User: The target is acyl carrier protein from Streptomycetaceae.

Target sequence: MTTSAPESTAQVVSSEEIRDMLLNLVASYLEQPVTDIRSDVKLLDYGLDSIFALTLCGDVEDEYGIEVKSTLAWDYPTIDAITGFLHEALSERV

Starting minibinder: SEEEREEEEEERRKIKKILYRYARALLILRRFVRRTGDEELEERADVLEELVDNLFARLENGDDIEVIERRFERIKEFFDALVDRVMEILQ

A model of the two together, with the target as the first chain:
Amino acid sequence: MTTSAPESTAQVVSSEEIRDMLLNLVASYLEQPVTDIRSDVKLLDYGLDSIFALTLCGDVEDEYGIEVKSTLAWDYPTIDAITGFLHEALSERV
Amino acid sequence: SEEEREEEEEERRKIKKILYRYARALLILRRFVRRTGDEELEERADVLEELVDNLFARLENGDDIEVIERRFERIKEFFDALVDRVMEILQ
């Protein structure tokens, strides 16, 4: 018998989970299949603008309950770069 | 002409679609404005929201396309300027 809830590995979000979330956000914004979005391409190369950049910040904050700088997409120009930042930031709050 | 009228209606629809994106982004921008603690920036965000609301109303009323386009350009410039100031403060 184990009445303890399974220790939630959700306290530590994997890089793969973060990358998948970001891929879905970008795909949703561009109204394209997620399979068309590459994580190593600069977001600006998809034609994304300051409107998207701010929306991304808000979506990231809502998803993970953290605050991020409004410059996130400029500081970390690819999904891979943002993934690395978020993975580190979320790991620190443990 | 009918062709001219249809072109103007298509342009209005395009502007309205993009304006919805600005309205959504403004909700997020106000979150960052609040973090600055700057009362002047809060007032600018209030003005920008009013400009966006007024343009939606003008689109609904069928105002002249040149007025719509001019006000839309003002909104885009105002939005970008506010973003720049917020980023400068919060960096």

All structures and binding effects here are model predictions, so experiments might show something different.

What do the binder mutations R21H, L27R and F79M do?

Advisor: Predicted binding is improved, making this the working design. On helix 1, H21 trades packing against target I51 for a hydrogen bond to target E31, while position 27 makes no lasting contact either way. On helix 3, M79 meets target I51, whereas F79 met L54. No single mutation can take the credit.

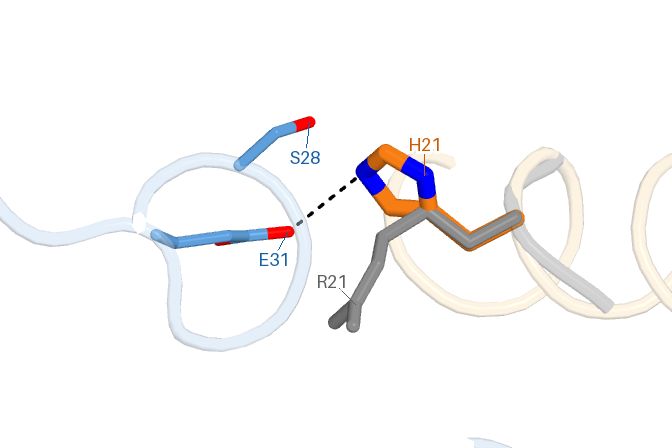
R21H near target S28 and E31, with the old side chain gray, the new one orange and target residues blue. The close-ups each come from a single predicted structure, whose polar contacts are dashed; some don't hold up in repeat predictions, and the text doesn't count them.

User: What about Y22I on helix 1?

Advisor: It scores below the working design. Tyrosine rests against target I51, which the shorter isoleucine only grazes, and binder H21 loses its hydrogen bond to target E31. Y22 stays.

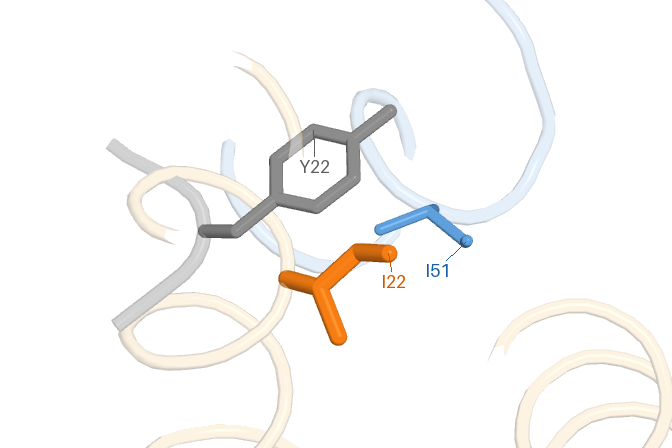
Y22I beside target I51.

User: And I18G, L29H and F32M, all on helix 1?

Advisor: Predicted binding is greatly reduced, so none is kept. I18 has no stable contact, but L29 and F32 cover target L54, with F32 also reaching C57 and S70. The mutant cannot be placed reliably, so disrupted packing or a helix loosened by glycine are only guesses.

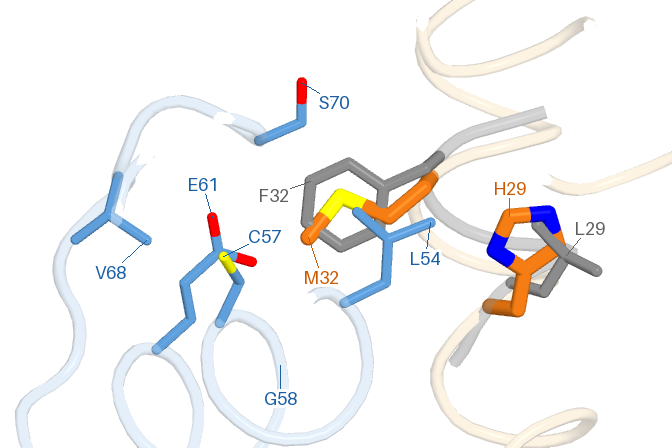
F32M and L29H with target L54, C57 and S70.

User: How does D80N on helix 3 fare?

Advisor: It scores above the working design and replaces it. D80 sits near target D49, another negative charge. Neutral asparagine probably relieves that repulsion, and it hydrogen-bonds to target S50 while still touching I51.

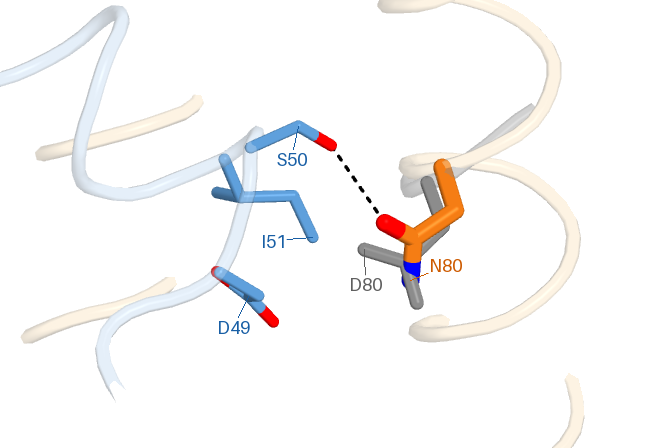
D80N beside target D49, S50 and I51.

User: What happens with K17R, R35E and L51R?

Advisor: They are predicted to weaken binding sharply and are dropped. On helix 1, R17 gains a salt bridge to target E31, but E35 loses arginine's bridge to target E61 and its packing against E67. Binder R31 also lets go of target G58 and D62. An acid likely suits this acidic patch poorly. Binder position 51, on helix 2, makes no persistent contact.

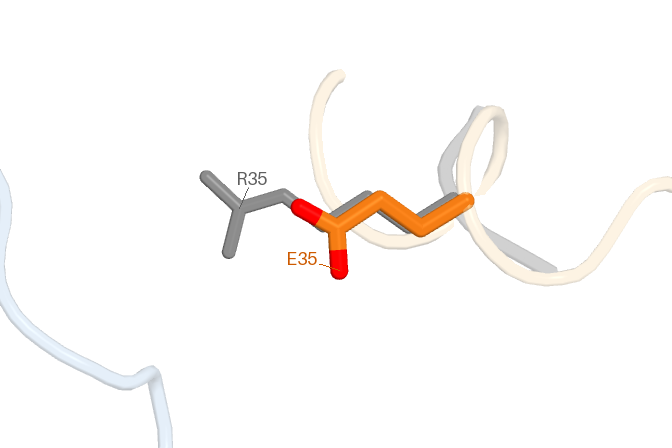
R35E, with the old binder overlaid on the new pose.

User: How about F32L, V47I and N80L?

Advisor: This design scores far below the working design, which stands. L32 keeps target L54 and S70 but misses C57, and L80 exchanges the hydrogen bond to target S50 for packing against D49. Binder R35 loses its bridge to target E61, while position 47 on helix 2 remains without stable contact.

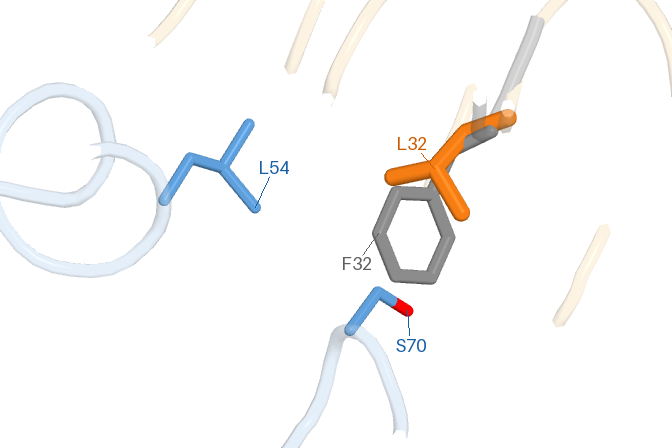
F32L with target L54 and S70.

User: What do H21Q, R31Q and L90I do?

Advisor: Predicted binding falls steeply, and they are discarded. H21 bonds to target E31, R31 bridges target E61 and D62, and L90 on helix 3 only brushes target S70. Losing R31's charge may matter, but the mutant has no trustworthy pose to check.

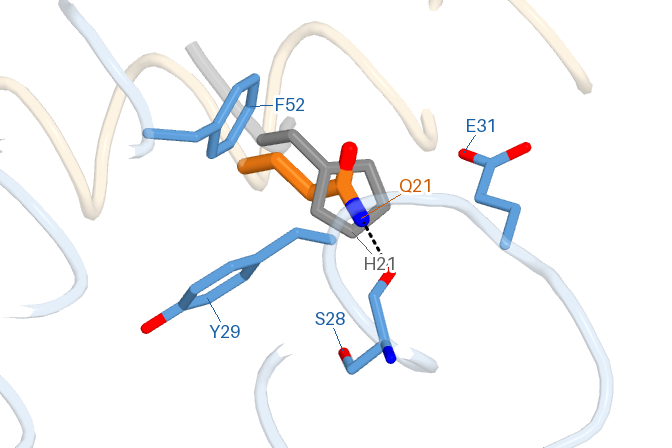
H21Q among target S28, Y29, E31 and F52.

User: And R35A alone?

Advisor: It is predicted to weaken binding greatly, so R35 stays. Alanine can neither bridge to target E61 nor reach E67, and binder I28 loses contact with target G58. This single mutation suggests that a long, positive side chain matters here.

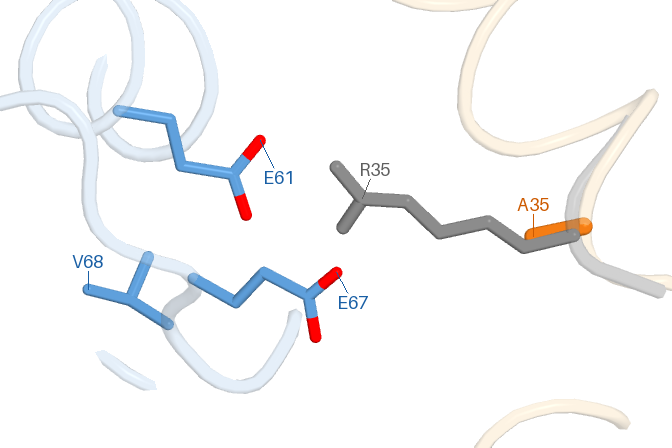
R35A near target E61, E67 and V68.

User: What about R24Y, A25I and I28V on helix 1?

Advisor: Predicted binding is reduced, and the working design stands. Y24 turns a salt bridge with target D59 into a hydrogen bond and touches T55. I25 settles against target I51, and V28 trades target T55 for L54. Binder Y22, N80 and M87 lose contacts, which may outweigh the added packing.

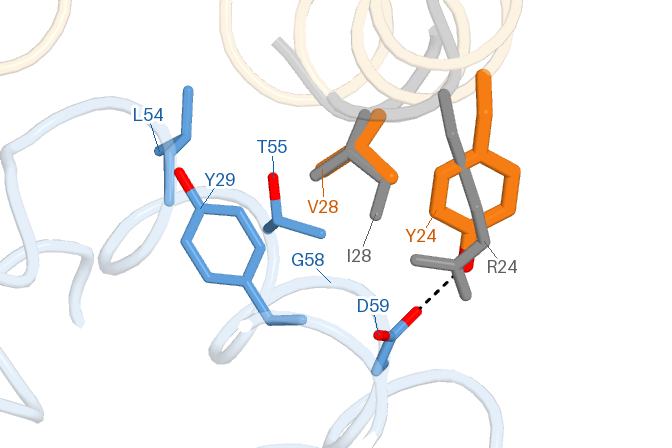
I28V and R24Y with target L54, T55, G58 and D59.

User: How does V83N on helix 3 do?

Advisor: It scores far below the working design, so V83 remains. Valine nestles against target S50, I51 and L54. Asparagine hydrogen-bonds to S50 but loses L54, and binder M87 leaves target T71. Polar bonds apparently cannot replace nonpolar packing here.

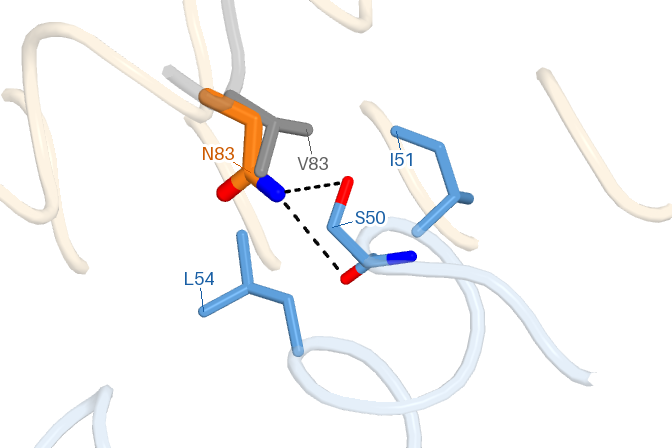
V83N beside target S50, I51 and L54.

User: And A25N with L29F?

Advisor: Predicted binding is much reduced, and neither is kept. A25 lightly touches target I51, F52 and T55, while L29 lies against target L54. Larger side chains might crowd this surface, though the mutant's placement is too uncertain to tell.

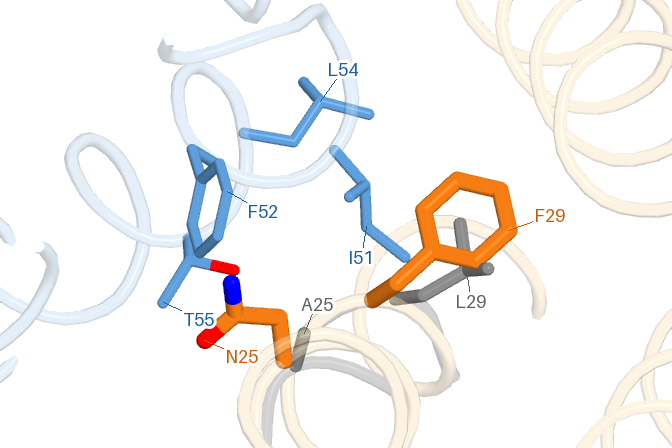
A25N and L29F with target I51, F52, L54 and T55.

User: What happens with K17Q and R31E?

Advisor: The pair is predicted to weaken binding severely and is dropped. Binder E31 loses arginine's bridges to target E61 and D62 and its hydrogen bond to the G58 backbone, plausibly through charge repulsion. Q17 only skims target E31, where lysine made firmer contact.

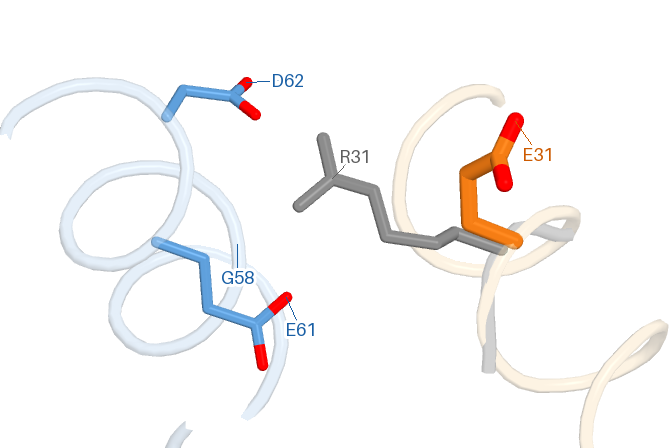
R31E near target G58, E61 and D62.

User: How about K17R with N80M?

Advisor: They are predicted to strengthen binding, giving a new working design. R17 converts packing against target E31 into a salt bridge. M80 gives up the hydrogen bond to target S50 and lies against D49 and I51, so that bond seems dispensable. Either mutation could supply the gain.

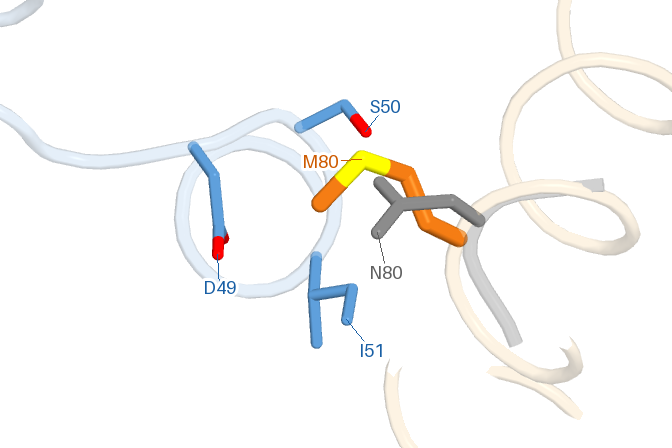
N80M beside target D49, S50 and I51.

User: What do F32L and Q91M do?

Advisor: This design scores far below the working design and is set aside. M91, in the terminal loop, gains packing against target T71, but L32 again misses target C57, and binder R31 loses its bond to the target G58 backbone. Leucine may be too small to replace the ring.

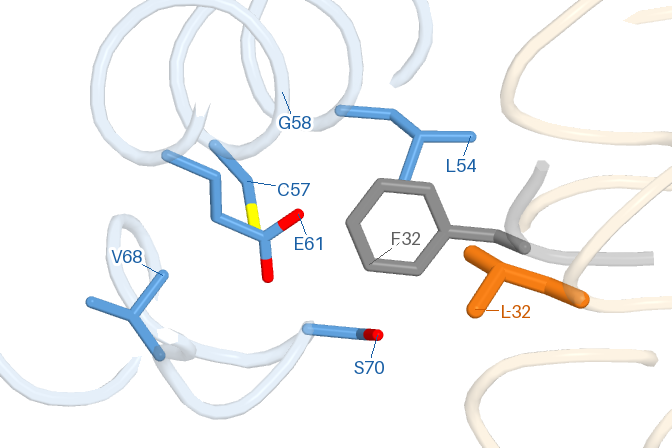
F32L among target L54, C57, G58 and S70.

User: And L90Y?

Advisor: Predicted binding is reduced, so L90 stays. Leucine grazes target S70, and tyrosine merely grazes S70 and T71. These contacts do not explain the drop.

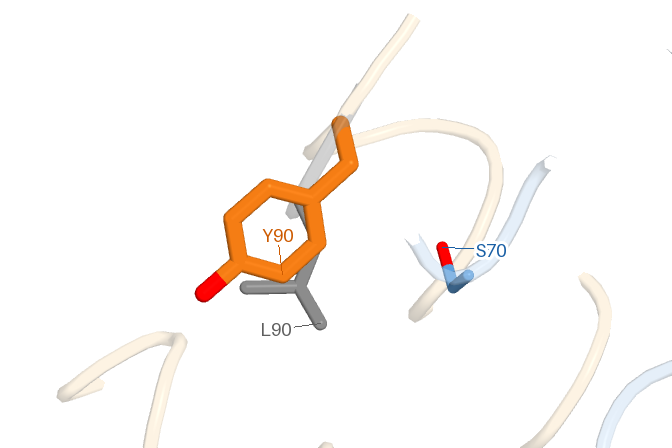
L90Y near target S70.

User: What about R24N, I28W and R31N?

Advisor: They are predicted to weaken binding greatly and are not kept. They remove the arginines that bridge target D59, E61 and D62, and put a bulky ring where I28 fits against target T55 and G58. Either could hurt, but no dependable pose emerges.

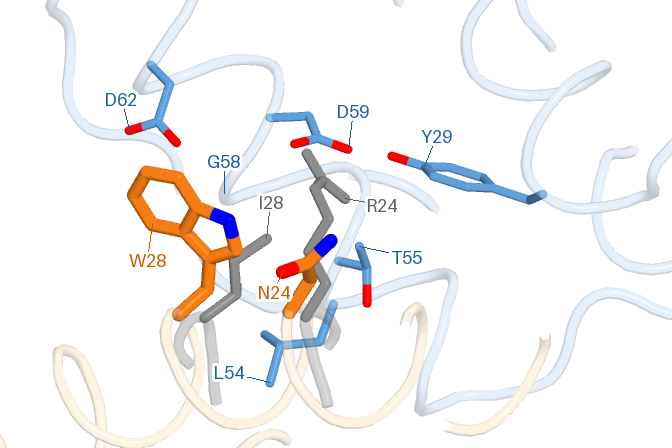
I28W and R24N laid onto the working design's pose, with target T55, G58, D59 and D62.

User: Which design is best overall?

Advisor: The one carrying K17R, R21H, L27R, F79M and D80M. It scores far above the start, and its predicted interface is confident.

Final sequence: SEEEREEEEEERRKIKRILYHYARALRILRRFVRRTGDEELEERADVLEELVDNLFARLENGDDIEVIERRFERIKEFMMALVDRVMEILQ

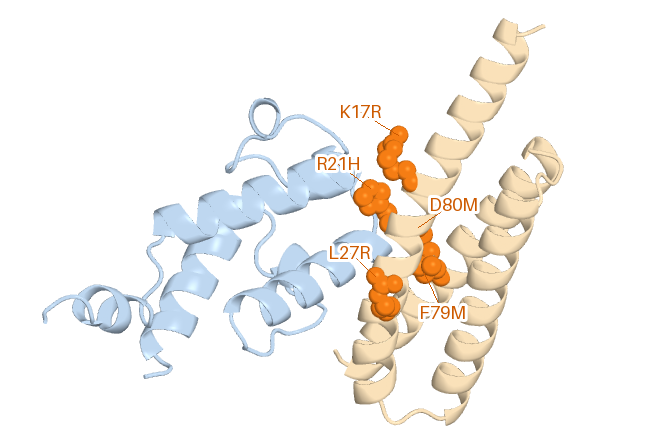
The final complex, with the target pale blue, the binder pale orange and side chains that differ from the start as orange spheres.

User: What does this target want from a binder?

Advisor: The predictions favor positive charges along helix 1 facing the target's acids: R17 with E31, R24 with D59, R31 with E61 and D62, and R35 with E61. Binder H21 adds a hydrogen bond to target E31.

They also favor closely fitted packing over target I51, F52, L54 and their neighbors. On the binder, that means aromatic Y22 and F32, aliphatic I28, L29 and V83, and flexible M79, with M87 reaching target S70, T71 and W74. Binder position 80 does better uncharged beside target D49.

The clearest things to avoid, from single mutations, are trimming R35 to alanine, making V83 polar, swapping Y22 for isoleucine and putting tyrosine at 90. Combined mutations also argue, less directly, against acids at 31 or 35, smaller replacements for F32 and extra bulk at 25, 28 or 29.